# Fitting a helical minibinder to 5-formyltetrahydrofolate cyclo-ligase

A surface that mixes charged groups with exposed hydrophobic side chains poses an awkward problem: a binder must cover the nonpolar patches without stranding the charges away from water. The chosen site on 5-formyltetrahydrofolate cyclo-ligase from Granulicatella balaenopterae was such a surface, with a helix rich in basic residues beside loops bearing acids, aromatic rings and glycines. All structures and binding outcomes here were computed, and none was measured in an assay.

Target sequence: MMVTKQDIRKSYLEKVKQTSQQERRQQEKEICQQLCQLQVWKEAKTIALTLPMAHELSLDEVFEAAQMAGKCVVVPITRPNHKMVFVYYDAEGPFEMTDFGVREPVFEGSQVCPKTQIDLVVVPGVSYSRSGERVGFGGGYYDRFLADFTQTKLSLAYDFQLYEETIWPREKTDITLDMIITRKGVDVS

Starting binder, 67 residues: MRRPTREEAVELARRYLRNPSPRGFRAIMYAVIDALGGPDEALDRIEAELKDDPDEFARRLIEYLRR

Each variant was built on, and compared with, the best design so far, called the reference.

## 1. Position 26

The first mutation was R to L at position 26, in the binder's second helix. The arginine formed a salt bridge with target E56, hydrogen-bonded to the backbone of target L51 and lay against target F137. Predicted binding was reduced, and the variant could not be placed with confidence. Leucine can make neither polar interaction, and apparently nothing in this background compensated.

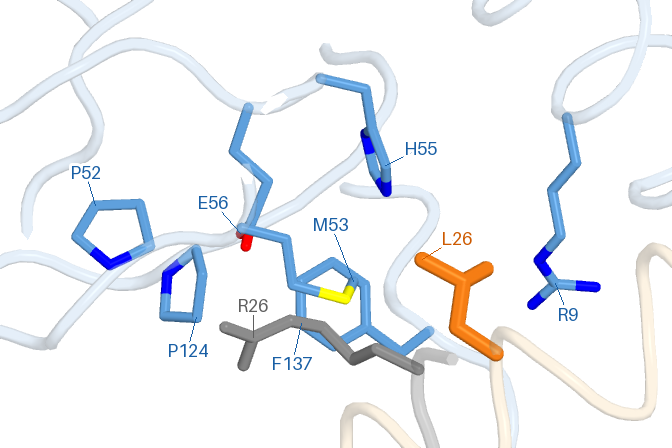
R to L at position 26 near target M53, E56 and F137, with the old side chain gray, the new one orange and target residues blue. The close-ups each come from a single predicted structure, whose polar contacts are dashed; the text goes by what most predictions agree on, which may be fewer bonds.

## 2. Positions 12 and 30

This variant combined L to V at position 12 with Y to Q at position 30. Binder L12, in the first helix, rested on target F100, while binder Y30, in the second, covered target Y12, L13, H55 and F137 and hydrogen-bonded to E56. The pair underperformed in silico, with no dependable pose. Both mutations removed nonpolar surface, so either could have loosened the packing.

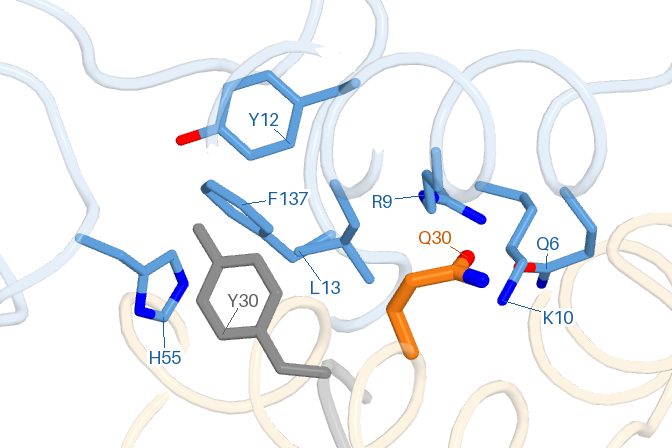
Y to Q at position 30, overlaid on the earlier pose, near target Y12, L13, H55 and F137.

## 3. Position 43

In the binder's third helix, L to Q at position 43 replaced a leucine lying against target Q6. The variant ranked worse. Glutamine kept that contact, but binder E47 lost its hydrogen bond to the same target residue. The added amide may have disturbed the polar arrangement there.

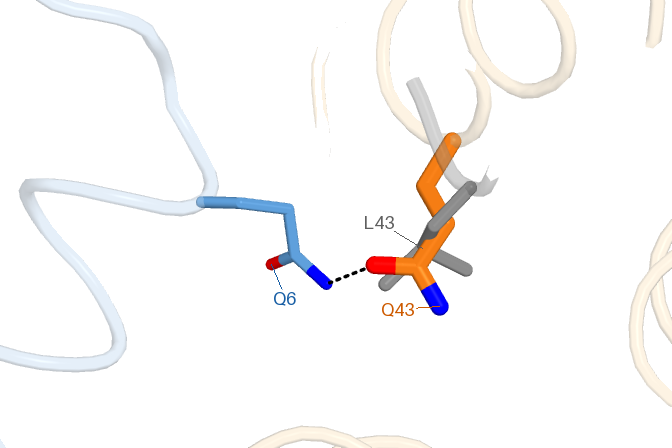
L to Q at position 43 beside target Q6.

## 4. Position 1

M to K at position 1 altered the binder's N-terminus, which had no persistent contact with the target. Predicted binding was unchanged. The lysine also stayed clear of the interface, and although the backbone of binder G37 gained a hydrogen bond to target K10, the mutation was not kept.

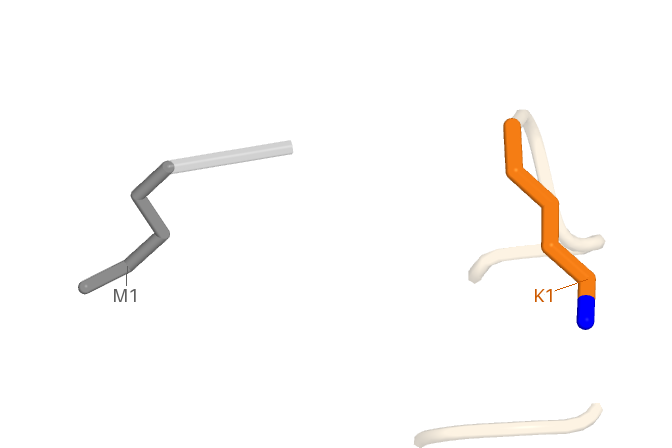
M to K at position 1, with the old binder overlaid on the new pose and no target residue close enough to draw.

## 5. Positions 21 and 26

S to L at position 21 was paired with R to K at position 26. The serine, in the loop before the binder's second helix, only grazed target T78, E104 and Y141; the arginine bridged to target E56. Together they were predicted to weaken binding sharply, and no reliable pose emerged. Leucine may have crowded the loop, or lysine may have failed to reproduce arginine's hydrogen bonds despite keeping its charge.

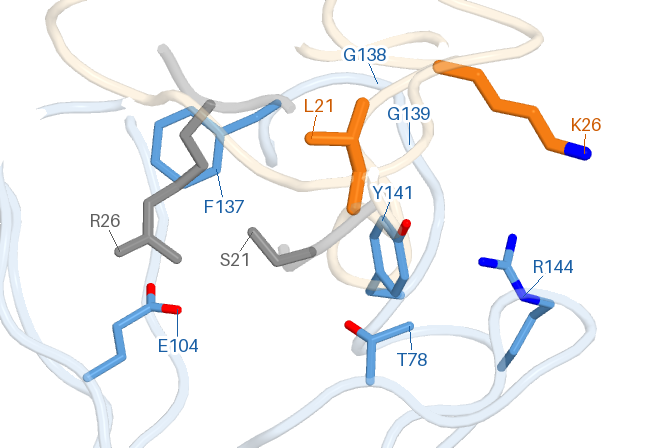
S to L at position 21 and R to K at position 26, overlaid on the earlier pose, near target T78, E104, F137 and Y141.

## 6. Position 20

In the same binder loop, P to E at position 20 replaced a proline that brushed target T78 and Y141. The modelled interface deteriorated severely, leaving the binder's placement uncertain. Such light contacts hardly explain this. Proline's constrained backbone may have helped shape the turn into the second helix.

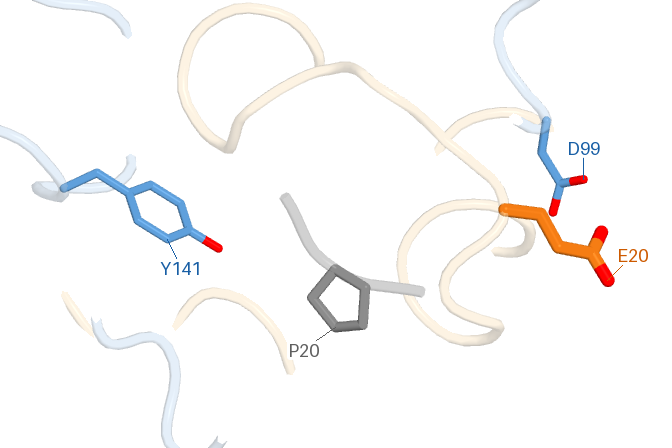
P to E at position 20, overlaid on the earlier pose, near target D99 and Y141.

## 7. Positions 29 and 43

Next came M to E at position 29 and L to A at position 43. The methionine, in the binder's second helix, lightly touched target Q6, R9 and F137, and the leucine met target Q6. This variant ranked far worse and lacked a trustworthy pose. A partly buried carboxylate or the gap left by alanine could each have been responsible.

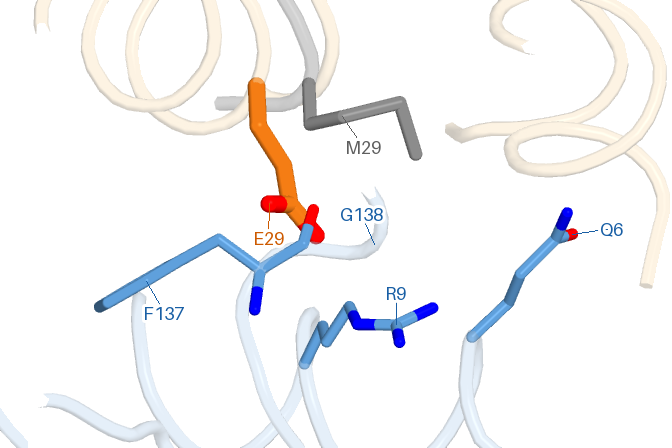
M to E at position 29 near target Q6, R9, F137 and G138.

## 8. Positions 25 and 47

The mutations were F to Y at position 25 and E to L at position 47. Binder F25 lay over target G138 and G139, while binder E47 hydrogen-bonded to target Q6 and formed a salt bridge with R9. Predicted binding was reduced. The tyrosine additionally reached target F137 and Y141, but the leucine made only glancing contact. Losing the glutamate's polar interactions seemed the likelier cause, though the hydroxyl was never tested alone.

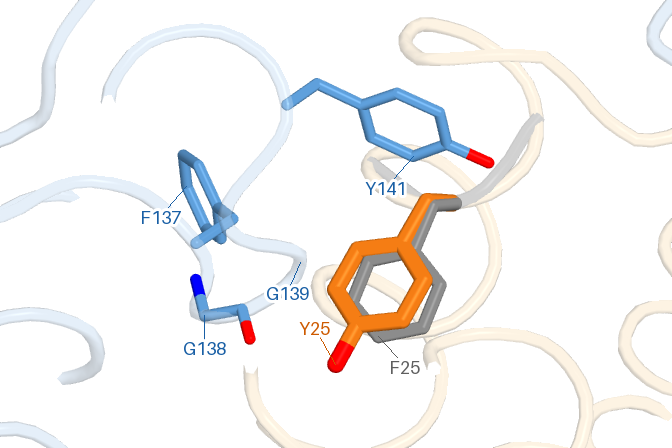
F to Y at position 25 near target F137, G138, G139 and Y141.

## 9. Positions 22 and 26

This variant joined P to E at position 22 with R to L at position 26. The proline, at the start of the binder's second helix, sat against target M84 and Y141; the arginine paired with target E56. The modelled interface improved, and this became the reference.

Binder E22 kept the proline's contacts, reached target Y142 and made a backbone hydrogen bond to T78, plausibly through the amide NH that proline lacks. Binder L26 nestled against target M53 and F137, while binder R23 took over the salt bridge to E56. Since the leucine alone had underperformed, the mutation at 22 evidently made the difference in that background, though it was never tried with arginine at 26.

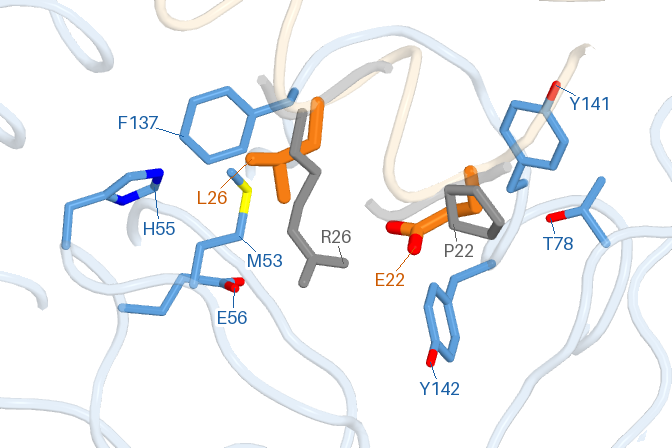
P to E at position 22 and R to L at position 26 near target M53, E56, T78, F137, Y141 and Y142.

## 10. Positions 15 and 50

R to N at position 15 accompanied L to A at position 50. The arginine, in the binder's first helix, lay along target D99 and F100; the leucine, in the third, had no lasting target contact. The pair outperformed the reference in silico, and both were carried forward. The asparagine only skimmed target D99, the alanine stayed off the interface, and binder F25 gained contact with target F137. These contacts did not clearly explain the gain or assign it to either mutation.

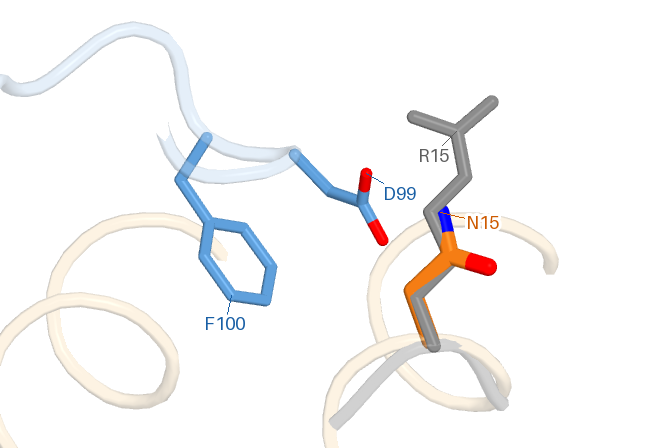
R to N at position 15 beside target D99 and F100.

## 11. Positions 29 and 30

Two neighbours changed together: M to K at position 29 and Y to F at position 30. In the reference, the methionine touched target F137, and the tyrosine touched target L13 and H55. The variant ranked worse. Phenylalanine kept those contacts and added target Y12 and F137. Lysine hydrogen-bonded to the backbone of target F137 but came close to R9, making charge repulsion a plausible, though unisolated, cause.

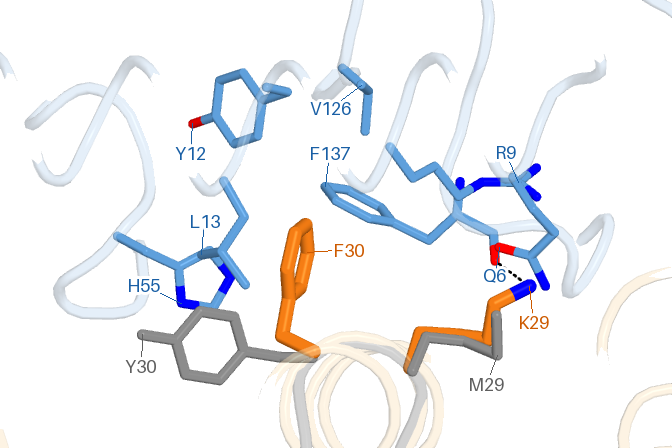
M to K at position 29 and Y to F at position 30 near target R9, L13, H55 and F137.

## 12. Position 23

R to Q at position 23 replaced the second-helix arginine that now bridged to target E56. The mutation was predicted to weaken binding. Glutamine found the backbone of target L51 and touched V102, but these interactions apparently could not substitute for the ion pair.

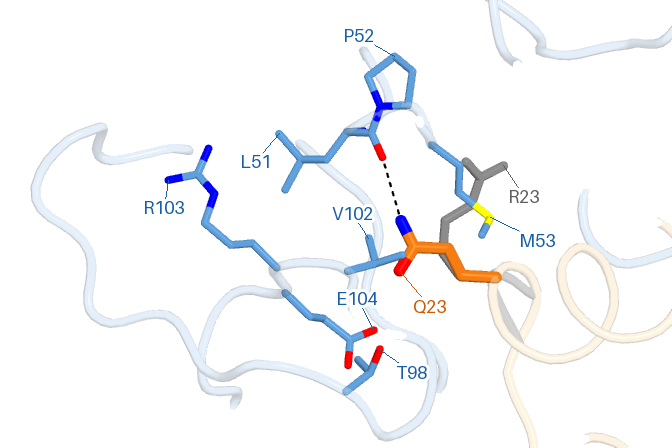
R to Q at position 23 near target L51, M53, V102 and E104.

## 13. Position 16

In the binder's first helix, Y to H at position 16 exchanged a tyrosine that hydrogen-bonded to target Y141. The variant ranked about level with the reference, which was retained. Histidine scarcely reached target Y141, while binder S21 gained a hydrogen bond to target E104. The tyrosine's bond seemed dispensable, or was offset by such rearrangements.

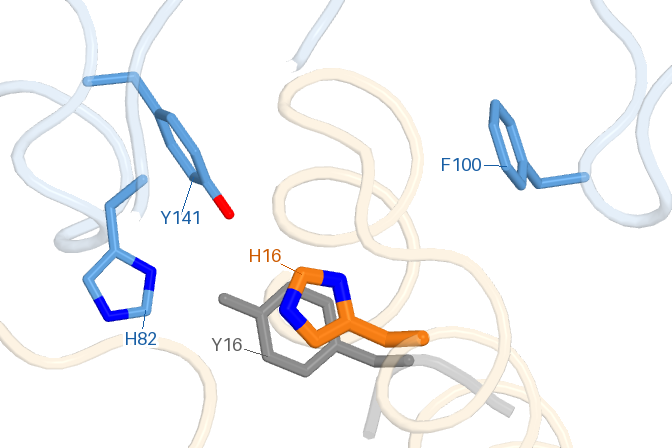
Y to H at position 16 near target H82, F100 and Y141.

## 14. Positions 21 and 44

S to Q at position 21 came with D to G at position 44. The serine touched target T78, and the third-helix aspartate hydrogen-bonded to target T4 and lay against Q6. Predicted binding was greatly reduced. Glutamine met target T98 instead, glycine offered a backbone hydrogen bond to Q6, and binder E22, F25 and L26 each lost a contact. A larger loop residue may have displaced the second helix, or glycine may have destabilized the third.

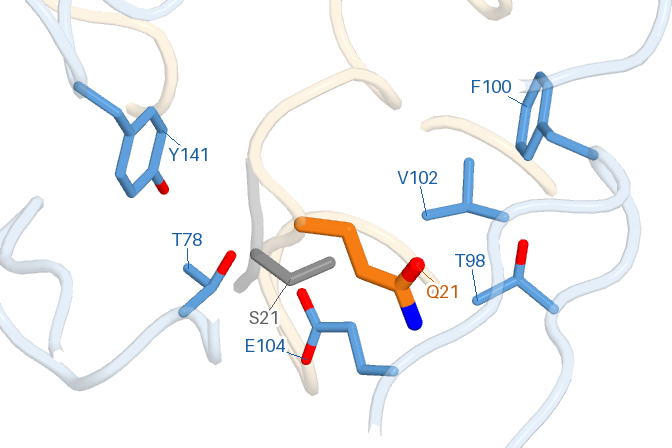
S to Q at position 21 near target T78, T98, F100 and E104.

## 15. Position 55

D to E at position 55 lengthened an acid in the binder's fourth helix that hydrogen-bonded to target H82. The ranking hardly moved, and the reference stayed. Glutamate made the same bond, suggesting that either length could serve.

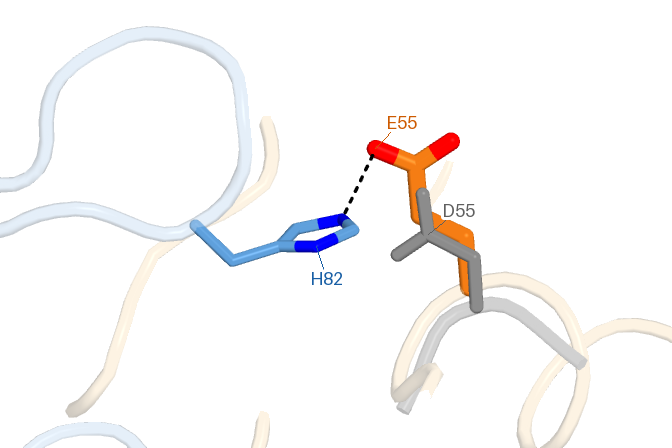
D to E at position 55 beside target H82.

## 16. Position 34

D to E at position 34 lengthened an acid in the binder's second helix that formed a salt bridge with target K17. Predicted binding improved, making this the reference. Glutamate preserved the bridge and also lay against target L13. Its extra methylene probably supplied that packing, and glutamate generally suits helices better than aspartate.

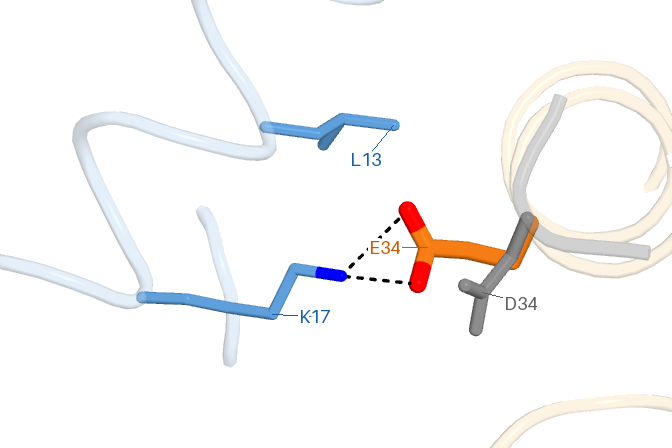
D to E at position 34 beside target L13 and K17.

## 17. Positions 30 and 58

Y to R at position 30 was combined with A to M at position 58. The tyrosine rested on target L13 and H55, whereas the fourth-helix alanine had no regular target partner. The modelled interface deteriorated. Arginine kept both contacts and methionine made none, but binder E34 lost touch with target L13. A flexible cation may have been a poor substitute for a ring beside this basic target helix, although the methionine could have contributed.

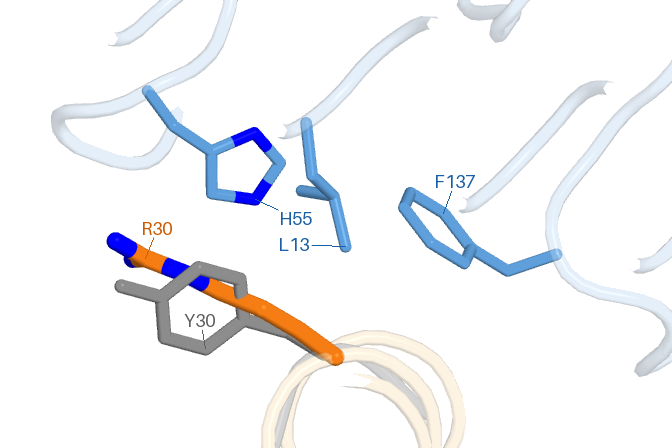
Y to R at position 30 near target L13, H55 and F137.

## 18. Positions 16 and 43

This variant carried Y to F at position 16 and L to Y at position 43, where the old residues hydrogen-bonded to target Y141 and touched target Q6, respectively. It underperformed in silico. Phenylalanine met target H82 instead. The new tyrosine hydrogen-bonded to target Q6, while binder E47 lost its own bond there. Since histidine at 16 had been tolerated and glutamine at 43 had cost the same E47 bond, position 43 was the likelier source.

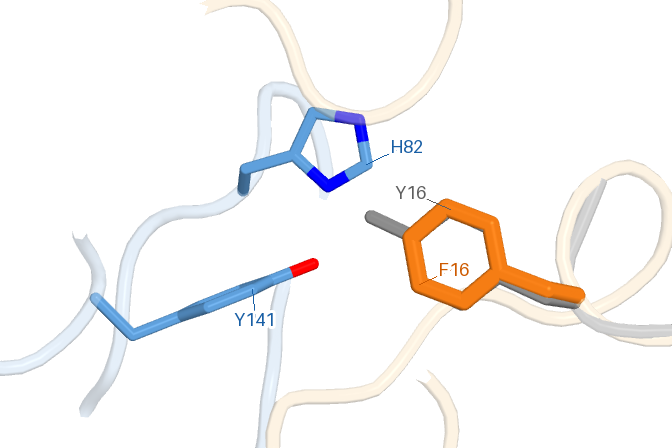
Y to F at position 16 near target H82 and Y141.

## What this target asks of a binder

The best design was variant 16, which ranked far better than the start and had a confidently predicted interface. It carried R to N at position 15, P to E at position 22, R to L at position 26, D to E at position 34 and L to A at position 50.

Final sequence: MRRPTREEAVELARNYLRNPSERGFLAIMYAVIEALGGPDEALDRIEAEAKDDPDEFARRLIEYLRR

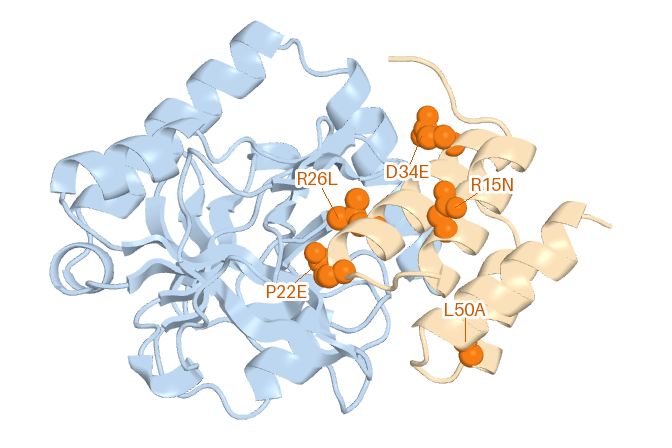
The final complex, with the target pale blue, the binder pale orange and the mutated side chains as orange spheres.

The predictions favored a second helix with a largely nonpolar face: binder F25, L26 and M29 around target F137, binder Y30 and I33 against target L13, and binder A27 joining L12 at target F100. Leucine at 26 was favored only alongside glutamate at 22, whose backbone bonded to target T78.

Around that face they favored complementary charges: arginine at 23 for target E56, glutamate at 34 for target K17, glutamate at 47 for target R9 and Q6, and either acid at 55 for target H82.

They also favored keeping binder P20 and avoiding a polar replacement for binder L43. With less certainty, because the mutations came in pairs, they argued against larger residues at 21, a charge at 29, and losing the aromatic ring at 30.